# Editing an antibody Fv against a Myb-like domain-containing protein

The target is a Myb-like domain-containing protein from Candidatus Woesearchaeota.

Target sequence: MKQRQELIRPWTSEEEDLLRKTYPTTSDEEIRRIFGRSIESIKGKVYRLRIRRDWRVIKEKLSRKTKERWARIKEGQKNTS

Starting Fv, numbered sequentially along each chain: VH: EVQLVESGGGLVQPGGSLRLSCAASEFTVSDNYMSWVRQAPGKGLEWVSVIEVEGKTSYADSVKGRFTISRDSSKNTLYLQMNSLRAEDTAVYYCARLQIVLIHRYWGQGTLVTVSS VL: DIQMTQPPSPLFASVGDRVTITCRASQSVGYFQAWYQQKPGKAPKLLIYKFSGDTSGVPSRFSGSGSETEFTLTISSLQPDDFATYYCQQTYTDVWTFGQGTKVEIK

A model of the two together, with the target as the first chain:
């Protein structure tokens, strides 16, 4: 039961609930630290749960820098995993 | 049931080296953030190092350049290589498995390192 | 580094008292604060964090409150098993820090 799931570290319902609350408004860098998981694992899970970004809030949090800074942060999270 | 078992502590002279091991069971080390925390006798907790799932490592300033955190997926084991040891490194060393918001949810029993002439 | 400041040890209390321990962070630590309990000769045990709602053997008399820089651990009615040292930790930055600890001792 838990032994096989803990070896793989499956997502728990508590984690899924928190992901729904936090993912829409939390940067990729911060979200991976909230869950202690790779960004790839998180993005795969949000895709399966159909959780979407609130891009207005994300852009505000990442400063008033241009789209290229936002794209760099997005690319940087992929490259740091 | 015990998930984390530290070993490799002992008496070592200043300037010496020691490698601590943390054998994990019931979970995969490389799928988790893993941390070392130490406690000098009669003192408080001091974070030492973390290794992230993606392999990034971070260290307390007091050990940076002397200690190296690493892991071996084939042995499911976390390591702390400690070089250039000083008397102030004397402590019980705990390994920990981290979970949501980087909480230290599971701890080993600790292994004592004594640095003394 | 972010300093986490707790009340100095000891904090004297009697069984049945409401005990509060406040931890102040030198800057905001967001969600990344937790409380640990430690008894002599034992490893620390996780007590309270932002999303504590899943019971892991933590009695209901323990609760946490707080915001970005100020966090409070509350023991609603102190029991004999609660005489221990309590540590506050931040994991917000790349360098993590514990408070110095607050030992709750019998009055």
């Amino acid at each position: 039961m838990k032994q096989r799931q803990e070896l793989i570290r499956p997502w728990t319902s508590e984690e899924e609930d928190l992901l729904r609350k936090t993912y829409p408004t939390t940067s990729d860098e911060e979200i991976r630290r909230i869950f202690g998981r790779s960004i790839e694992s998180i993005k795969g899970k949000v895709y399966r749960l159909r959780i979407r970004r609130d891009w207005r809030v994300i852009k505000e949090k990442l400063s008033r820098k241009t789209k290229e800074r936002w794209a760099r942060i997005k690319e940087g999270q992929k490259n740091t995993s | 049931e015990v998930q984390l078992v530290e070993s490799g502590g002992g008496l070592v002279q200043p300037g010496g080296s020691l490698r601590l091991s943390c054998a994990a069971s019931e979970f995969t080390v490389s799928d988790n953030y893993m941390s070392w925390v130490r406690q000098a006798p009669g003192k408080g907790l001091e974070w030492v190092s973390v290794i992230e799932v993606e392999g990034k490592t971070s260290y307390a300033d007091s050990v940076k350049g002397r200690f190296t955190i690493s892991r071996d997926s084939s042995k499911n084991t976390l390591y702390l290589q400690m070089n250039s040891l000083r008397a102030e490194d004397t402590a019980v060393y705990y390994c920990a498995r981290l979970q949501i918001v980087l909480i230290h949810r599971y701890w080993g029993q600790g292994t004592l390192v004594t640095v003394s002439s | 580094d972010i300093q986490m400041t707790q009340p100095p040890s000891p904090l004297f209390a009697s069984v049945g008292d409401r005990v509060t321990i406040t931890c102040r962070a030198s800057q905001s630590v967001g969600y990344f604060q937790a409380w640990y309990q430690q008894k002599p000769g034992k490893a620390p045990k996780l007590l309270i964090y932002k999303f504590s709602g899943d019971t892991s053997g933590v009695p209901s008399r323990f609760s946490g409150s707080g915001s970005e820089t100020e966090f409070t651990l509350t023991i609603s009615s102190l029991q004999p098993d609660d005489f221990a040292t309590y540590y506050c930790q931040q994991t917000y930055t790349d360098v993590w820090t514990f408070g110095q600890g607050t030992k709750v001792e019998i009055k």

Every structure and binding outcome described here is computed, not measured.

1. What happens with F to L at VL position 32, where the ring lies against target R33 and I34? The modelled interface deteriorates relative to the starting design, which remains the template. The variant cannot be placed reliably on the target, so its contacts are unknown. Leucine may lack the broad, flat face that suits this patch.

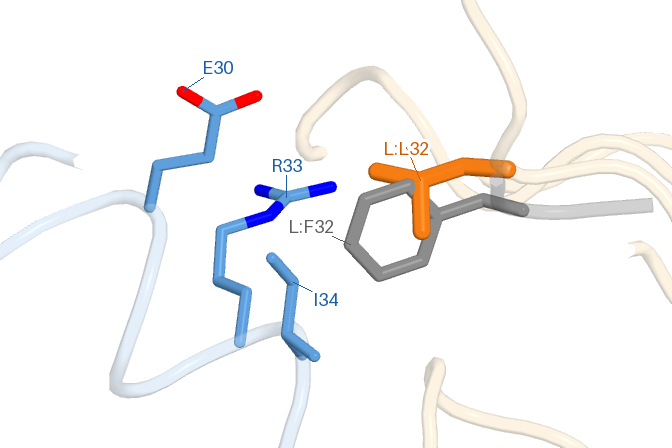
F to L at VL position 32 beside target E30, R33 and I34, with the old side chain gray, the new one orange and target residues blue. Each close-up shows one of several predicted models, with close polar atoms joined by dashes; a bond that most other predictions lack is treated as absent in the text.

2. Does Y to P at VL position 49, a framework site with no steady target contact, make a difference? The variant performs about the same in silico, and the template stays. Proline also makes no lasting contact, which probably explains the tolerance.

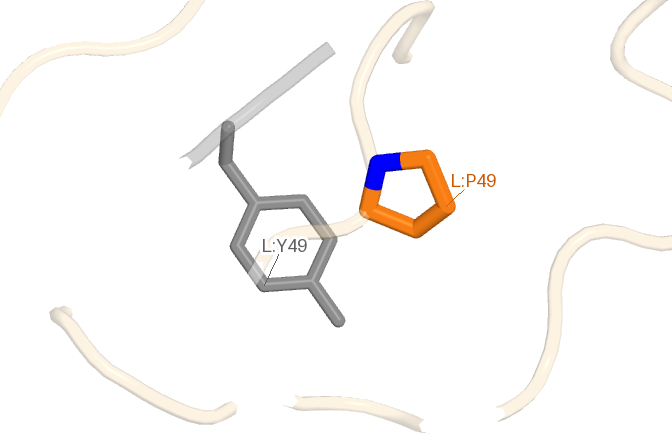
Y to P at VL position 49, with the old binder laid onto the new pose and no target residue nearby.

3. What follows from D to Q at VH position 31 together with V to Y at VH position 101? VH D31 grazes target I8, while VH V101 rests on target I34 and shares a backbone hydrogen bond with it. The variant is predicted to bind more tightly and becomes the template. VH Y101 keeps those contacts and reaches target L18, which VL F51 leaves. VH Y33 gains contact with target R37, and VH Q31 has no steady partner. The larger ring plausibly covers the hydrophobic patch better, but this variant does not separate the two edits.

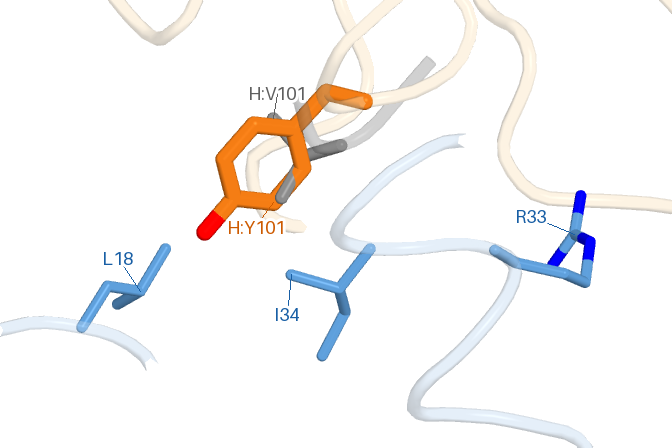
V to Y at VH position 101, with target L18, R33 and I34.

4. How does the design fare with E to Y at VH position 54 and T to Y at VL position 93? VH E54 forms a salt bridge with target R32, touches target S38 and hydrogen-bonds to the backbone of target I39. The VL T93 backbone bonds to target R33. By the model, the variant is far less likely to bind, and it is dropped. No dependable pose emerges. Losing the carboxylate is a reasonable suspect, though either bulky ring could contribute.

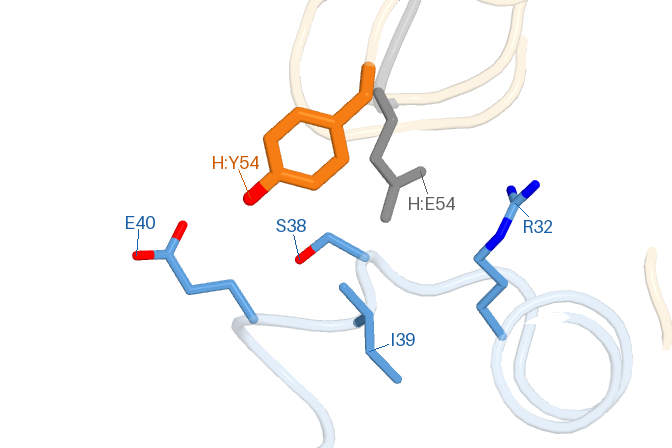
E to Y at VH position 54, laid onto the template's pose, with target R32, S38, I39 and E40.

5. What about E to F at VH position 52, another salt-bridge partner of target R32? The variant underperforms in silico, so the glutamate stays. The ring lies against target R32, VH Y33 bonds to the backbone of target R37, and VL D94 gains a salt bridge with target R33. These gains apparently do not repay the lost charge pairing.

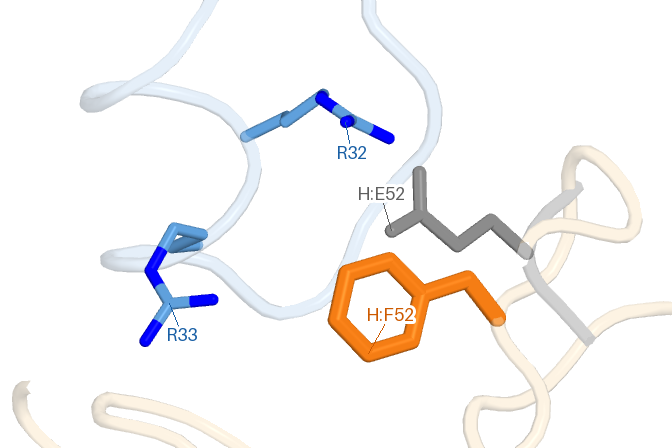
E to F at VH position 52, with target R32 and R33.

6. How much does I to L at VH position 100 matter, where isoleucine nestles against target L18 and F35? The modelled interface improves, and this variant is the new template. Leucine keeps both partners. Target R9 gains hydrogen bonds from VH N32 and the VH Q31 backbone, while VH Y33 leaves target R37. Moving the side chain's branch point outward may let the neighboring loop settle against target R9.

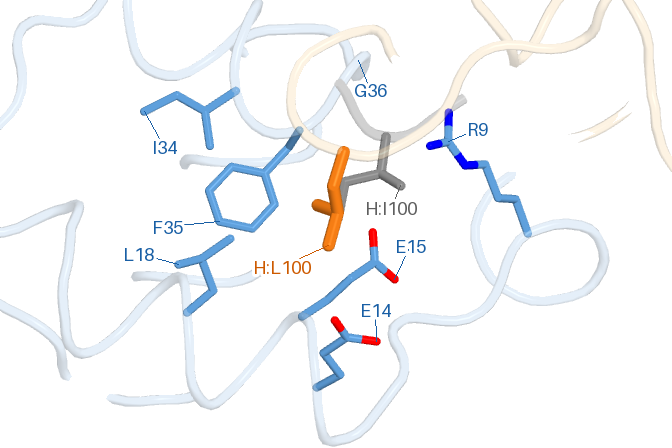
I to L at VH position 100, with target residues including R9, L18 and F35.

7. What comes of L to Q at VH position 100 plus T to I at VL position 91? VH L100 contacts target L18 and F35, and the VL T91 backbone hydrogen-bonds to target R33. The variant is predicted to bind far more weakly, and neither edit is kept. Its placement is too uncertain to assign contacts. A polar amide probably suits the hydrophobic patch poorly, but the VL edit may share the blame.

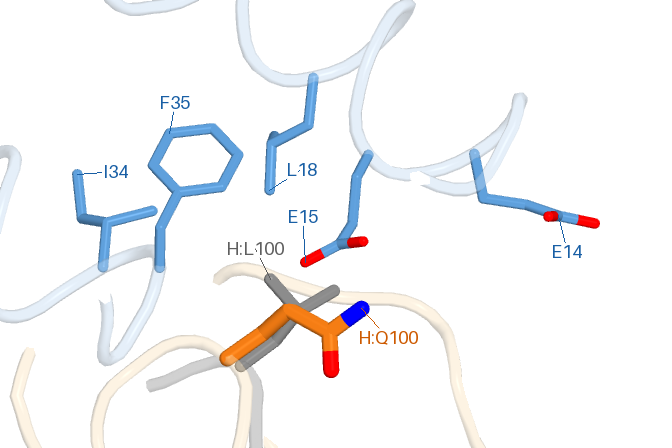
L to Q at VH position 100, with target E14, E15, L18, I34 and F35.

8. What if Y to N is made at both VH position 101 and VL position 92? VH Y101 meets target I34 through ring and backbone, while the VL Y92 backbone bonds to target R33. The modelled interface deteriorates sharply, leaving the template unchanged. Both backbone bonds survive and VL F51 returns to target L18, but VH N101 loses the side-chain contact with target I34. This suggests that backbone bonds need nonpolar contact alongside them, although neither edit is isolated.

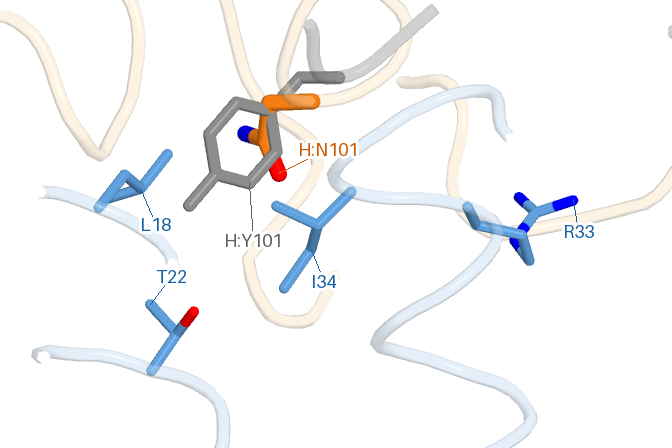
Y to N at VH position 101, with target L18, T22, R33 and I34.

9. Does I to A at VH position 103 change anything, when the isoleucine has no stable contact with the target? The variant outperforms the template in silico and replaces it. Alanine has no such contact either, so the contacts do not explain the gain. One possibility is that a smaller side chain eases the fit of the CDR-H3 loop.

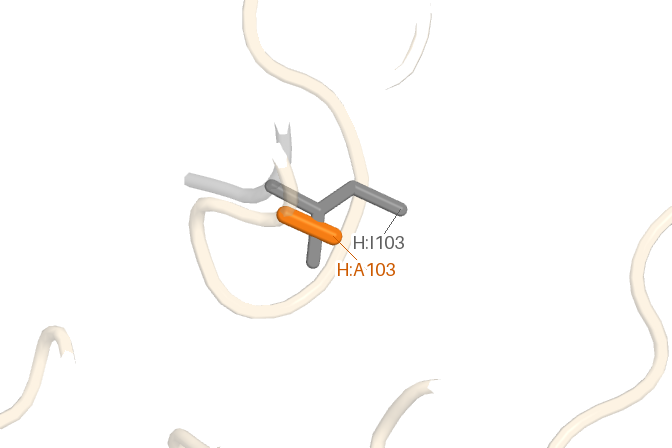
I to A at VH position 103, with no target residue close enough to draw.

10. What is the effect of G to K at VL position 30, where glycine has no regular target partner? Predicted binding is essentially unchanged, and the template stands. Lysine only brushes target E30, while VL F32 loses its contact with that residue. The opposite charges form no salt bridge, which may be why they add nothing evident.

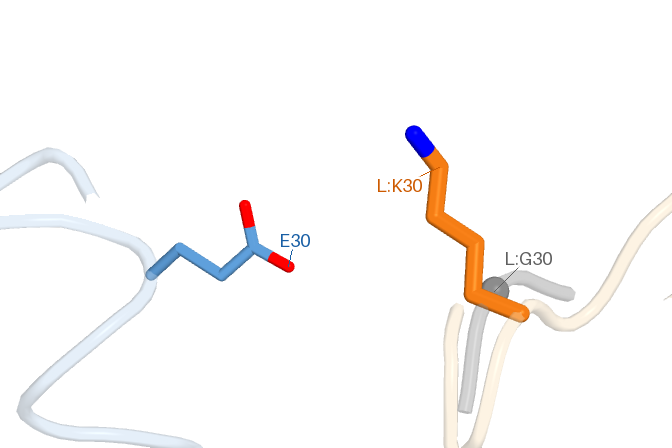
G to K at VL position 30, with target E30.

11. How do Y to G at VH position 33 and Y to R at VH position 101 play out? VH Y33 hydrogen-bonds to target R32 and covers target G36, while VH Y101 spans target L18 and I34. The variant underperforms badly in silico and is set aside. It adopts a different pose, with VH G33 out of steady contact. VH R101 holds target I34 but loses target L18 and lies against the similarly charged target R33. Both repulsion and the loss of the rings could be responsible.

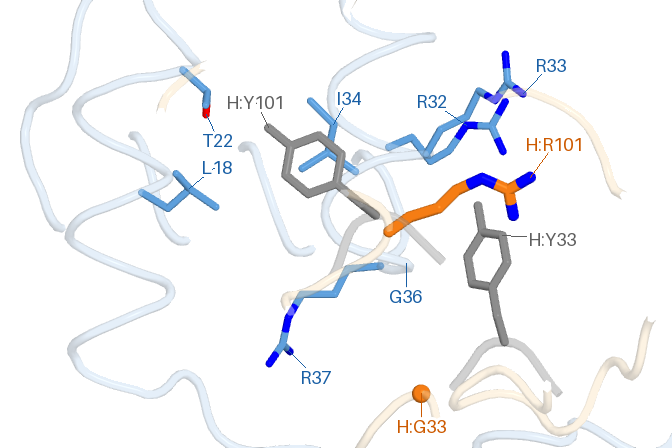
Y to R at VH position 101 and Y to G at VH position 33, with target residues including L18, R32, R33, I34 and G36.

12. What does Y to M at VH position 101 do alone, replacing the ring on target L18 and I34 with a flexible nonpolar chain? Binding becomes far less likely by the model, so tyrosine stays. Methionine keeps the backbone bond and touches target R33 and I34, but misses target L18. The pose shifts, and VH Q31 and N32 lose their hydrogen bonds to target R9. New contacts, including a bond from VH Q99 to target E14, do not compensate. The site seems to need tyrosine's shape as well as its hydrophobic surface.

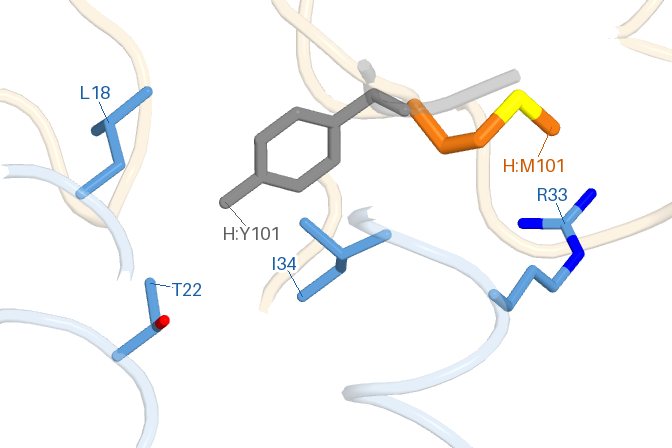
Y to M at VH position 101, with target L18, T22, R33 and I34.

13. Is anything altered by V to P at VL position 95, where valine makes no sustained target contact? The modelled interface holds about level, and the edit is not carried forward. Proline likewise finds no partner, and the loop appears to tolerate its rigidity.

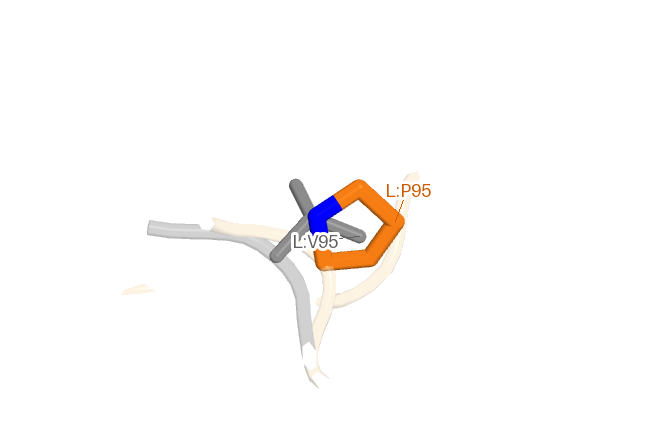
V to P at VL position 95, with no target residue within drawing range.

14. Where do R to I at VH position 97 and L to I at VH position 102 lead? VH R97 sits near the like charge of target R9, and VH L102 leans on target R33. Predicted binding is much weaker, and the template is retained. In a shifted pose, VH I97 has no steady partner and VH I102 moves to target I34. VH N32 loses target R9, and VH Y33 trades its bond to target R32 for the backbone of target R33. Either edit may reshape CDR-H3, outweighing any relief from repulsion.

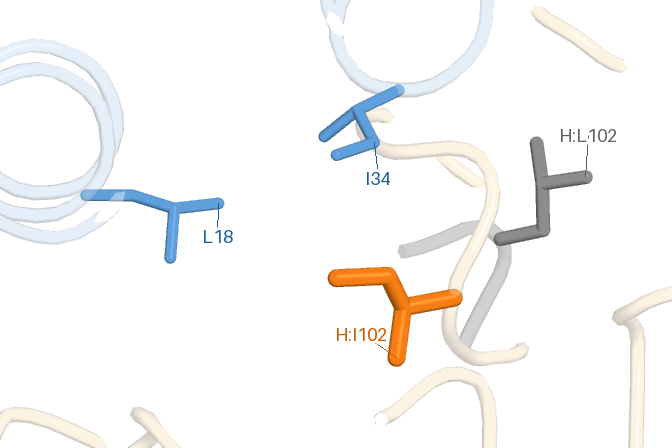
L to I at VH position 102, with the old binder laid onto the new pose beside target L18 and I34.

15. What results from Y to K at VL position 92, whose backbone hydrogen-bonds to target R33? The variant is about as likely to bind by the model, so the template remains. Lysine preserves that bond and adds a salt bridge with target E30. The cost of drawing charged groups away from water may cancel the benefit.

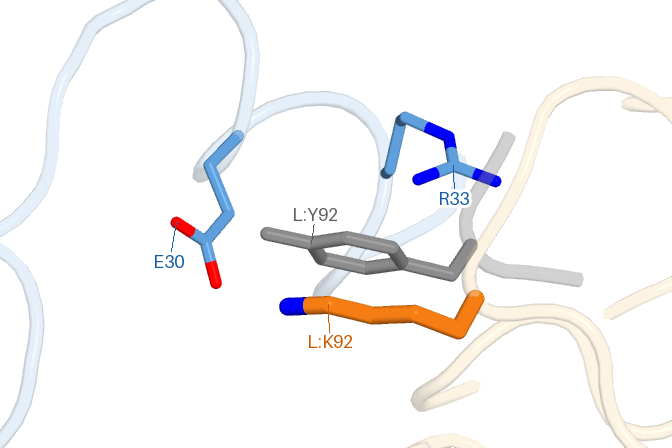
Y to K at VL position 92, with target E30 and R33.

The best design is variant 9, which far outperforms the start in silico. Its edits all lie in VH: D to Q at position 31, I to L at position 100, V to Y at position 101 and I to A at position 103. Its interface is predicted with moderate confidence.

Final sequence: VH: EVQLVESGGGLVQPGGSLRLSCAASEFTVSQNYMSWVRQAPGKGLEWVSVIEVEGKTSYADSVKGRFTISRDSSKNTLYLQMNSLRAEDTAVYYCARLQLYLAHRYWGQGTLVTVSS VL: DIQMTQPPSPLFASVGDRVTITCRASQSVGYFQAWYQQKPGKAPKLLIYKFSGDTSGVPSRFSGSGSETEFTLTISSLQPDDFATYYCQQTYTDVWTFGQGTKVEIK

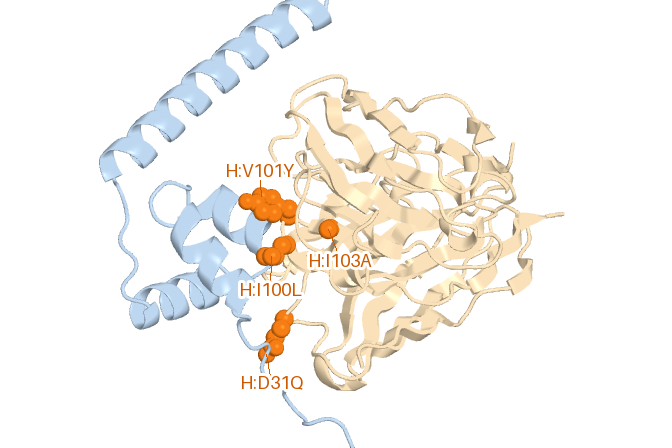
The whole final complex, with the target pale blue, the binder pale orange and side chains that differ from the start as orange spheres.

Against this target, the predictions favor covering its hydrophobic L18, I34 and F35 with leucine at VH position 100 and tyrosine at VH position 101, with a small alanine nearby at VH position 103. They favor acidic partners for target R32 at VH position 52 and probably 54, supported by VH Y33. VH Q31 and N32 supply hydrogen bonds to target R9, while target R33 meets aromatic VL F32, VH L102 and the backbones of VL T91 and Y92.

The predictions disfavor swapping the rings at VL position 32 or VH position 101 for leucine or methionine, respectively, or trading the acid at VH position 52 for a ring. Paired edits warn, less specifically, against polar replacements at VH positions 100 and 101 and against altering VH R97 and L102 together. Adding lysine near target E30 brings no clear predicted gain.